The target is the bacterial ribonuclease P protein component.

Target sequence: MPVLQTRKEFLRVQGHGRKFRGKHLLLLIANGPNRIGLTVSRKVGNAVIRNRVRRRLREILRTHPDLLCSGYDHVVVALPSAAGAEYFTMTEELTCLLERARDWVSHKRSSSD

Starting nanobody binder, numbered sequentially: QVQLVESGGGLVQAGDSLRLSCAASGRTSSIYTMGWFRQALGKEREFVAVINWSGGSTYYTDSVKGRFTISRDNAKNTVYLQMNSLKPEDTAVYYCARLIRLGPSYDPENLRPLYWGQGTQVTVSS

Structure prediction before any mutation:
Amino acid sequence: MPVLQTRKEFLRVQGHGRKFRGKHLLLLIANGPNRIGLTVSRKVGNAVIRNRVRRRLREILRTHPDLLCSGYDHVVVALPSAAGAEYFTMTEELTCLLERARDWVSHKRSSSD
Amino acid sequence: QVQLVESGGGLVQAGDSLRLSCAASGRTSSIYTMGWFRQALGKEREFVAVINWSGGSTYYTDSVKGRFTISRDNAKNTVYLQMNSLKPEDTAVYYCARLIRLGPSYDPENLRPLYWGQGTQVTVSS
């Protein structure tokens, strides 16, 4: 799974990308070569908690490759409330955001935005 | 608080068609992965069909392939099961469910029910 590596790459997706907001997660997508970026807010918790959240998000993305938008880079941001979210809650929300993004991409041709 | 309400069941003859509906109500903005299960008297509840949010991916148990079609109307928060060429062995209580996918495909082994409807009876006489 190709990954975003630099701060510049993350900022370009965040600055030019389309946002899909949930309670615990923010998804941003922008045209690009199918790279994935994960950002876990420091407010989520200590390094152990943040790494657990990051691992959960990677597993969800790895197990749902069909939900990713071809031709787009994706950034998933874990918001502070993600610290208390259960695995199934995170899975439901992230897959919902990915499906909303896919719907937006599929209808982009009929929309001027 | 999400409620799933099935409708459209009834008594029909073998070879007939029937369409089930599953309407979601309550404080939901979106119904993700949805499916149909059925339970015949004295048997375990079994998977019938699943559809993803957009309707682009579906999966069916082998015994209903080619006869049943799952579909959805997201404007109405409703999922449908069109059942054609009904057989006596299709007799069961049919449950709609909100599902979560935890694996790489829509095979039933990767699906976990989160919510169930109350069920609707389908009886197919010979």
């Amino acid at each position: 799974m190709p990954v975003l590596q630099t701060r510049k790459e993350f900022l370009r997706v965040q600055g030019h990308g389309r946002k899909f907001r949930g309670k615990h997660l923010l998804l941003l997508i922008a045209n690009g070569p199918n790279r994935i970026g994960l950002t876990v807010s420091r407010k989520v918790g200590n390094a152990v908690i943040r790494n657990r959240v990051r691992r959960r998000l990677r597993e969800i993305l790895r197990t749902h490759p069909d939900l990713l938008c071809s031709g787009y880079d994706h950034v998933v941001v874990a918001l502070p409330s993600a610290a208390g979210a259960e695995y199934f809650t995170m899975t439901e929300e992230l897959t919902c955001l990915l499906e909303r993004a896919r719907d937006w991409v599929s209808h982009k041709r009929s929309s001027s935005d | 608080q999400v409620q799933l309400v099935e409708s459209g069941g009834g008594l029909v003859q073998a070879g007939d068609s029937l369409r089930l509906s599953c309407a979601a109500s309550g404080r939901t903005s979106s119904i993700y992965t949805m499916g149909w299960f059925r339970q015949a008297l004295g048997k375990e509840r079994e998977f019938v069909a699943v559809i993803n949010w957009s309707g682009g991916s579906t999966y069916y148990t082998d015994s209903v392939k080619g006869r049943f079609t799952i579909s959805r109307d997201n404007a109405k928060n409703t999922v449908y099961l069109q059942m054609n060429s009904l057989k006596p062995e299709d007799t069961a209580v049919y449950y709609c469910a909100r599902l979560i996918r935890l694996g790489p495909s829509y095979d039933p082994e990767n699906l976990r029910p989160l919510y169930w409807g109350q069920g609707t009876q389908v009886t197919v006489s010979s």

Every structure and binding outcome here is a prediction from modeling, not a measurement.

Problem. Is predicted binding to the target enhanced by the binder's Y32->L/G103->N variant?

Solution. No, diminished. In the starting design, CDR1's Y32 rests against target E92, and CDR3's G103 grazes target T63 and H64. The variant cannot be placed confidently; losing the ring or crowding the glycine site could be responsible. Each step builds on the best design so far and is compared with it, and only improvements are kept.

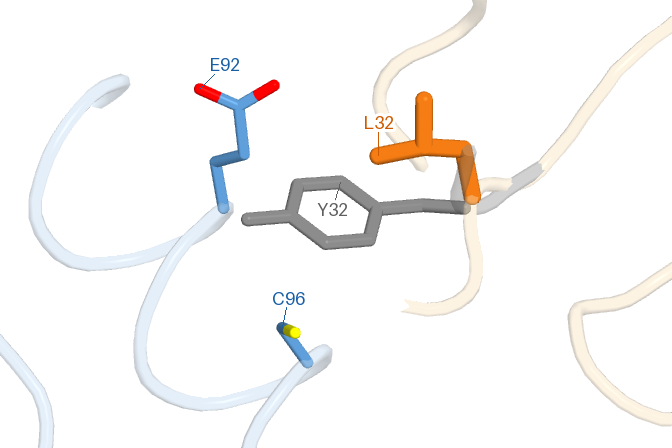
Y32->L overlaid on the earlier pose near target E92 and C96, with the old side chain gray, the new orange and target residues blue. The close-ups each come from a single predicted structure, whose polar contacts are dashed; the description keeps to bonds found in a majority of the models.

Problem. Judge the R98->Y/L114->N variant: does predicted binding drop?

Solution. Yes, it drops. In CDR3, R98 forms a salt bridge with target E92, which L114 only brushes. No reliable pose emerges, plausibly because neutral tyrosine cannot replace that charge pairing.

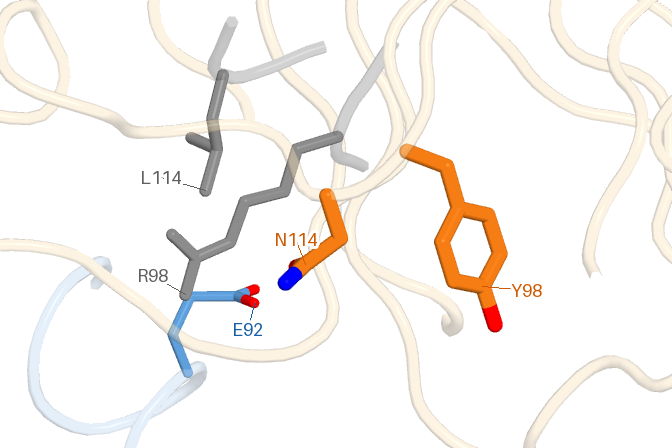
R98->Y/L114->N near target E92.

Problem. Does the I31->A/L114->N variant represent an improvement in predicted binding?

Solution. Yes, an improvement, and both replacements are kept. CDR1's I31 has no steady contact, whereas the smaller alanine lightly touches target C96. N114 brushes target E92 as leucine did, though a polar amide may suit that acid better. Neither replacement can be credited alone.

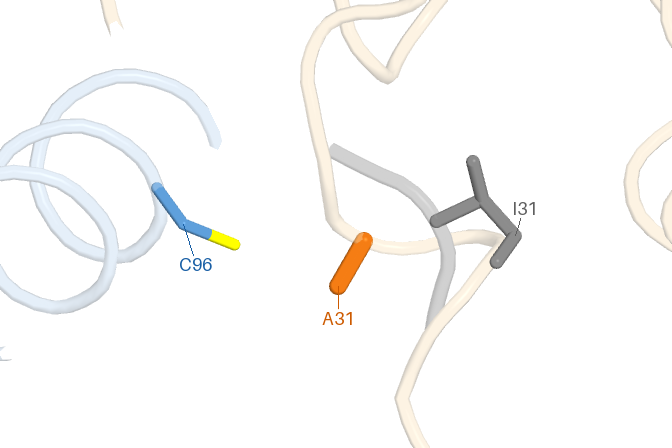
I31->A near target C96, with the old binder overlaid on the new pose.

Problem. Is predicted binding enhanced by the P104->S/Y106->L variant?

Solution. No, greatly diminished. In CDR3, P104 skims target T63 and D66, while Y106 hydrogen-bonds to target E99. The new pose is uncertain. Leucine lacks the hydroxyl for that bond, and serine may loosen a loop that proline stiffens.

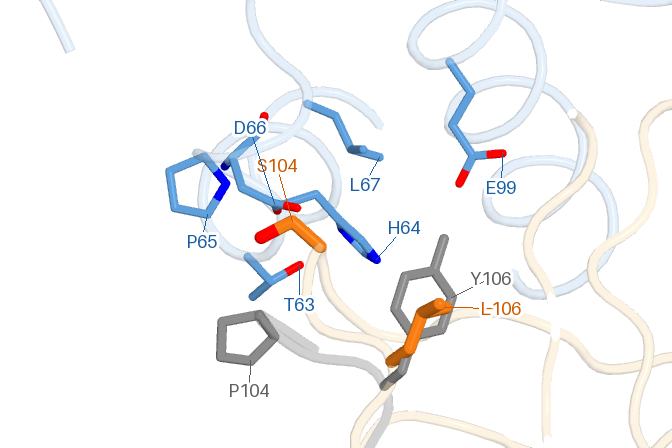
P104->S/Y106->L overlaid on the earlier pose near target T63, D66 and E99.

Problem. Judge the A31->S/N114->L variant: does predicted binding drop?

Solution. Yes, it drops. S31 retains alanine's light touch on target C96 and also grazes target R100, but the restored L114 has no steady contact where asparagine brushed target E92. This hints at a preference for asparagine, without isolating it.

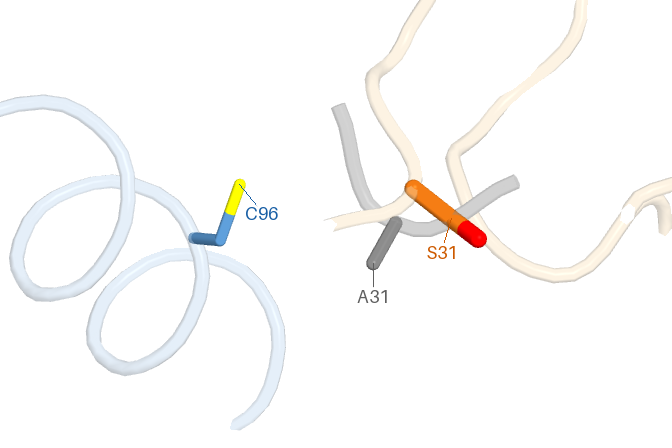
A31->S near target C96.

Problem. Does the A31->R/L102->Y variant represent an improvement in predicted binding?

Solution. No, a large regression, with no dependable pose. A31 lies by target C96, and CDR3's L102 makes hydrophobic contact with target F88 and T91. Both replacements add bulk that these sites may not accommodate.

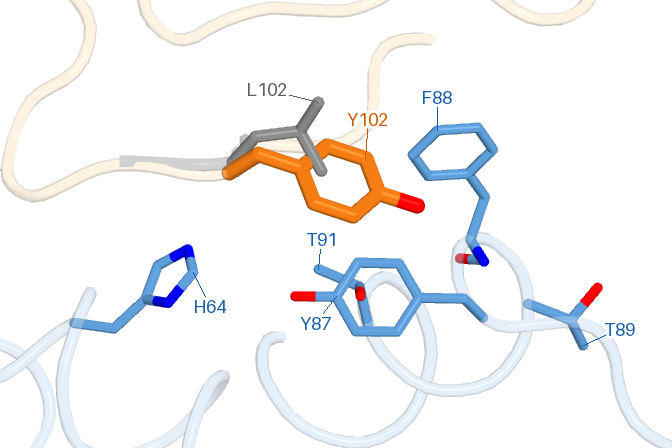
L102->Y overlaid on the earlier pose near target F88 and T91.

Problem. Is predicted binding enhanced by the N52->D/G103->Y variant?

Solution. No, sharply diminished. CDR2's N52 sits at the edge of target E99, and G103 beside target T63 and H64. The model finds no convincing placement. Aspartate could repel the glutamate, and tyrosine could crowd a spot occupied only by backbone.

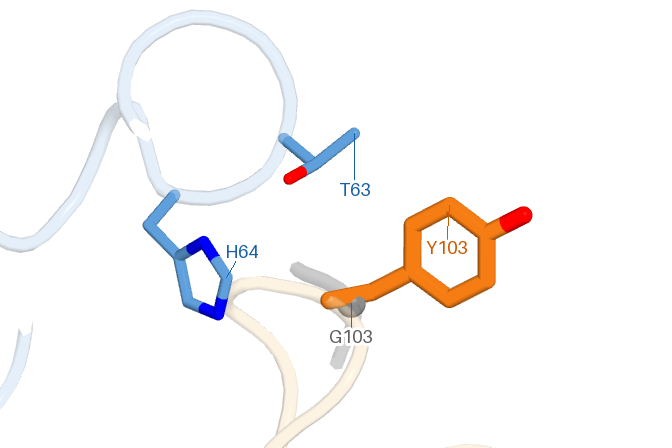
G103->Y overlaid on the earlier pose near target T63 and H64.

Problem. Judge the N52->D/Y106->N variant: does predicted binding drop?

Solution. Yes, it drops steeply, and the pose is unresolved. Both original residues meet target E99, N52 lightly and Y106 through a hydrogen bond. Aspartate brings a like charge, while asparagine is probably too short to stand in for tyrosine.

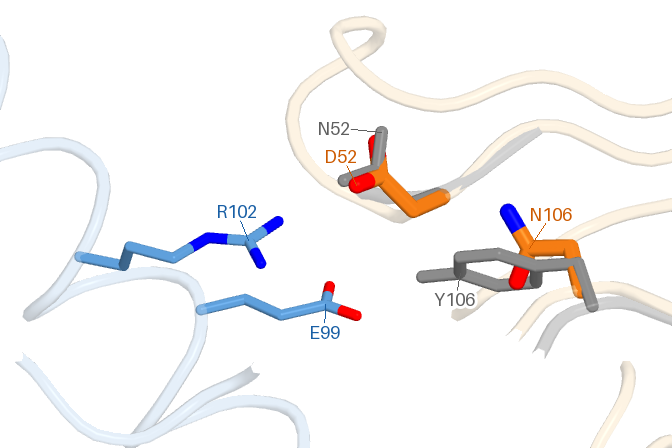
N52->D/Y106->N overlaid on the earlier pose near target E99 and R102.

Problem. Does the G56->R/D107->E variant represent an improvement in predicted binding?

Solution. Yes, a large improvement, and both replacements carry forward. Neither position 56 in CDR2 nor 107 in CDR3 steadily touches the target, before or after, so their contacts do not explain the gain.

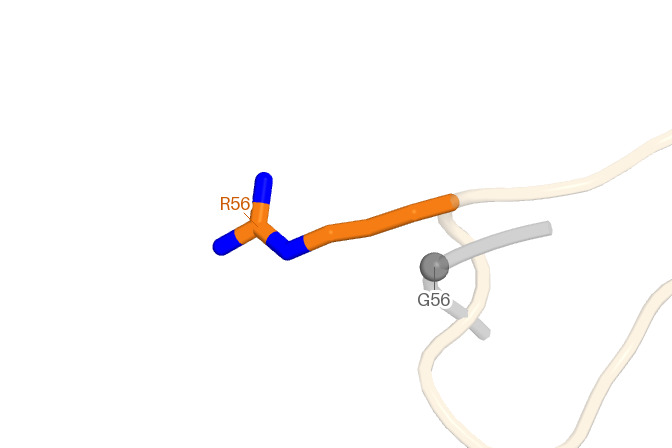
G56->R, with no target residue close enough to draw.

Problem. Is predicted binding enhanced by the Y32->W/I100->L variant?

Solution. No, greatly diminished, and no trustworthy pose results. Y32 now grazes target E92 and C96, while CDR3's I100 nestles against target F88, T91 and E92. Tryptophan is larger and leucine branches differently, so either could spoil the fit.

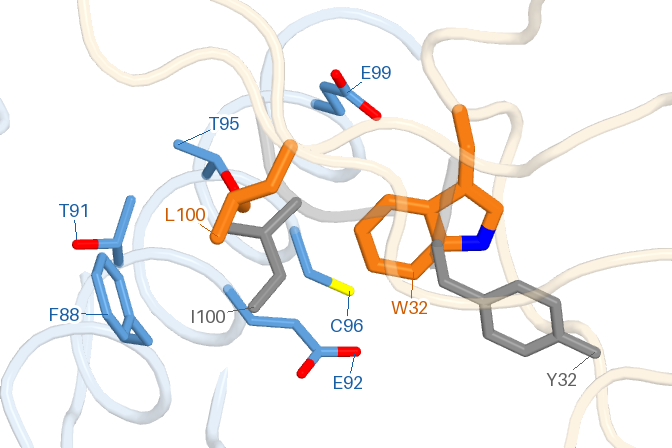
Y32->W/I100->L near target F88, T91, E92 and C96.

Problem. Judge the I100->L/R112->K variant: does predicted binding drop?

Solution. Yes, it drops heavily, and the binder shifts. L100 keeps target E92 but trades target F88 and T91 for C96. In CDR3, R112 leans on target F88, whereas K112 forms a salt bridge with target E92. Elsewhere, N52 loses its hydrogen bond to target E99, W53 leaves target D103, and R101 leaves target L67. The new bridge apparently cannot offset these losses.

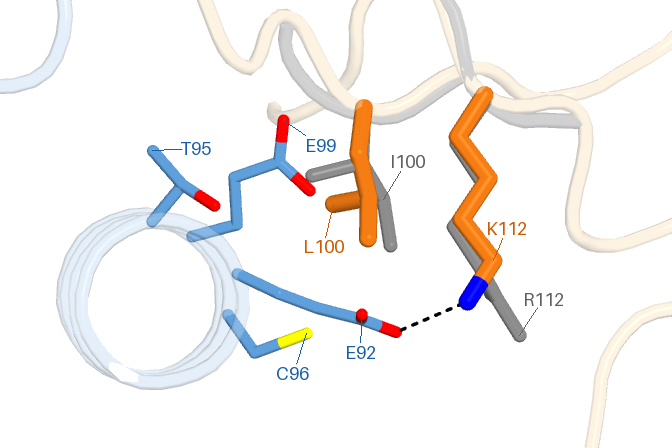
I100->L/R112->K near target E92 and C96, with the old binder overlaid on the new pose.

Problem. Does the R101->H/G103->Q variant represent an improvement in predicted binding?

Solution. No, a severe regression, with placement in doubt. CDR3's R101 forms a salt bridge with target D66, a backbone hydrogen bond with target H64, and a contact with target L67. Shorter, mostly neutral histidine is unlikely to keep the bridge, and glutamine may crowd the glycine site by target T63 and H64.

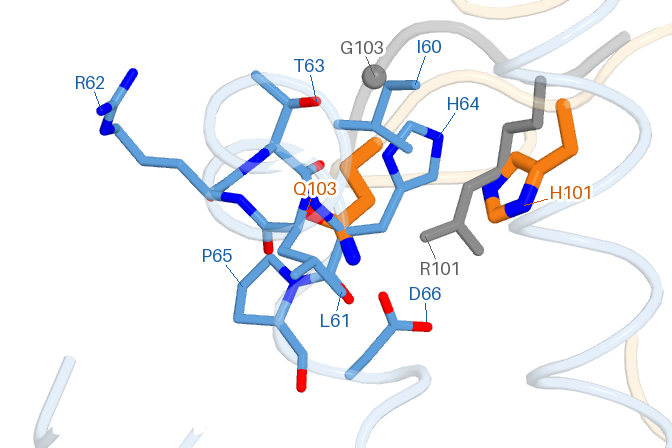
R101->H/G103->Q overlaid on the earlier pose near target T63, H64 and D66.

Problem. Is predicted binding enhanced by the R98->L/R101->Y variant?

Solution. No, strongly diminished. These arginines pair with target E92 and D66, respectively, and neither replacement is charged. Losing the salt bridges probably explains why no credible pose appears.

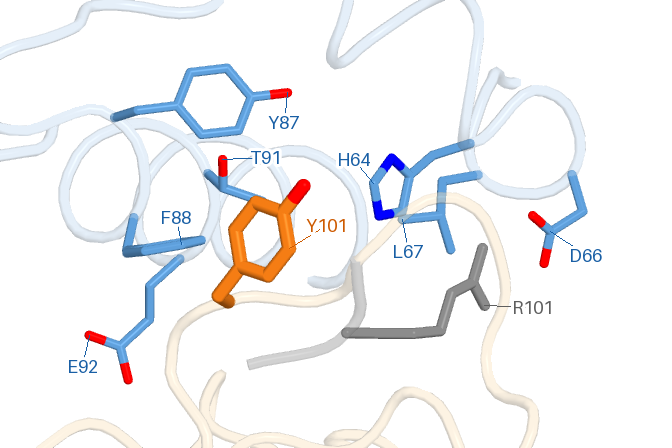
R101->Y overlaid on the earlier pose near target H64, D66 and L67.

Problem. Judge the W53->R/L102->N variant: does predicted binding drop?

Solution. Yes, it plunges, leaving the pose unsettled. CDR2's W53 lies across target E99, R100 and D103, and L102 against target F88 and T91. Despite the nearby acids, arginine may be a poor substitute for the broad ring, and polar asparagine likely suits the phenylalanine badly.

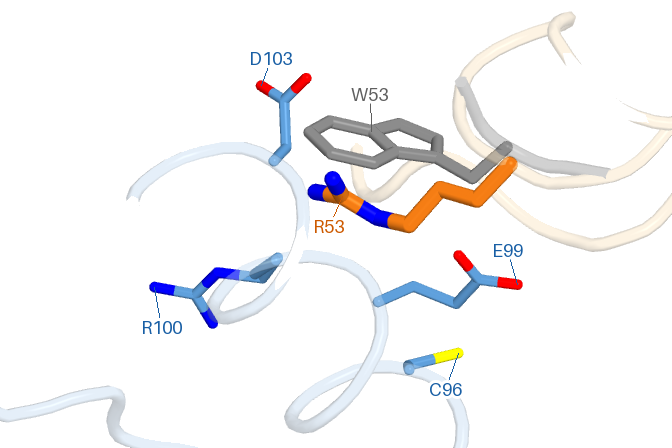
W53->R overlaid on the earlier pose near target E99, R100 and D103.

Problem. Does the N52->T/P104->A variant represent an improvement in predicted binding?

Solution. No, a large regression. N52 hydrogen-bonds to target E99, which threonine merely grazes. A104 skims target T63 and D66 as proline did, and N114 gains a hydrogen bond to target E92. The lost bond, or a more flexible CDR3, may outweigh that gain.

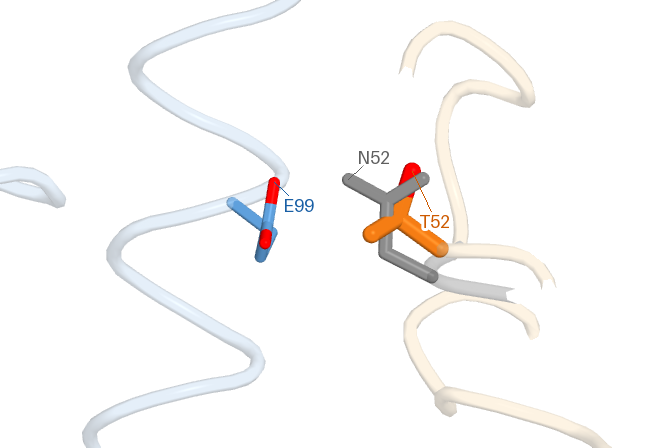
N52->T near target E99.

Problem. Is predicted binding enhanced by the T28->I/R112->K variant?

Solution. Yes, greatly enhanced, and both replacements stay. CDR1's position 28 makes no steady contact either way, K112 rests on target F88 as arginine did, and W53 loses contact with target R100. These contacts do not account for the gain. Lysine's success here does suggest that I100->L drove the earlier shift.

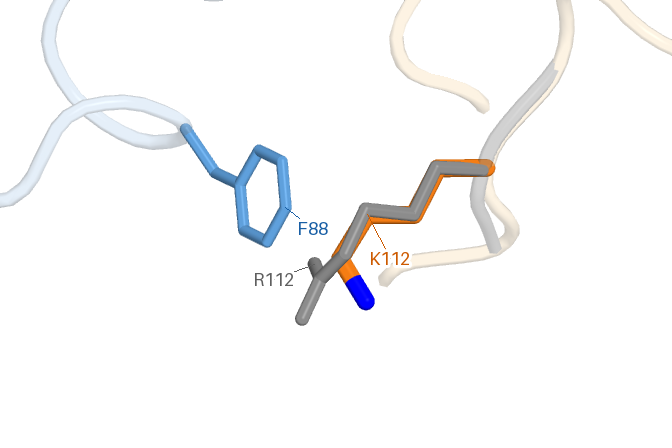
R112->K near target F88.

The best design overall carries T28->I/I31->A/G56->R/D107->E/R112->K/L114->N. It has a confidently modeled interface and is predicted to bind far better than the start.

Final sequence: QVQLVESGGGLVQAGDSLRLSCAASGRISSAYTMGWFRQALGKEREFVAVINWSGRSTYYTDSVKGRFTISRDNAKNTVYLQMNSLKPEDTAVYYCARLIRLGPSYEPENLKPNYWGQGTQVTVSS

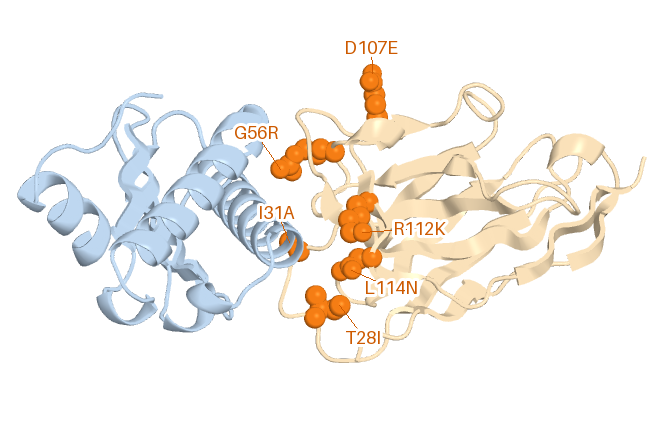
The final complex, with the target pale blue, the binder pale orange and side chains that differ from the start as orange spheres.

The predictions favor a binder that meets this largely helical surface with well-placed positive charges, hydrogen-bond donors and close packing. Binder R98 and R101 pair with target E92 and D66, and R101 also holds the target's loop residue H64. Binder N52 and Y106 donate hydrogen bonds to target E99, with W53 packed alongside, while N114 bonds to target E92. Target F88 and T91 suit the aliphatic shapes of binder I100 and L102, with K112 also against F88. Target C96 is covered by the binder's small S30 and A31 and aromatic Y32.

Since replacements come in pairs, individual preferences remain inferences, and the largest gains are unexplained by contacts. The predictions nonetheless argue against neutralizing binder R98 or R101, placing an acid beside target E99, reshaping binder I100 or L102, swapping its contacting aromatics, or replacing its G103 or P104.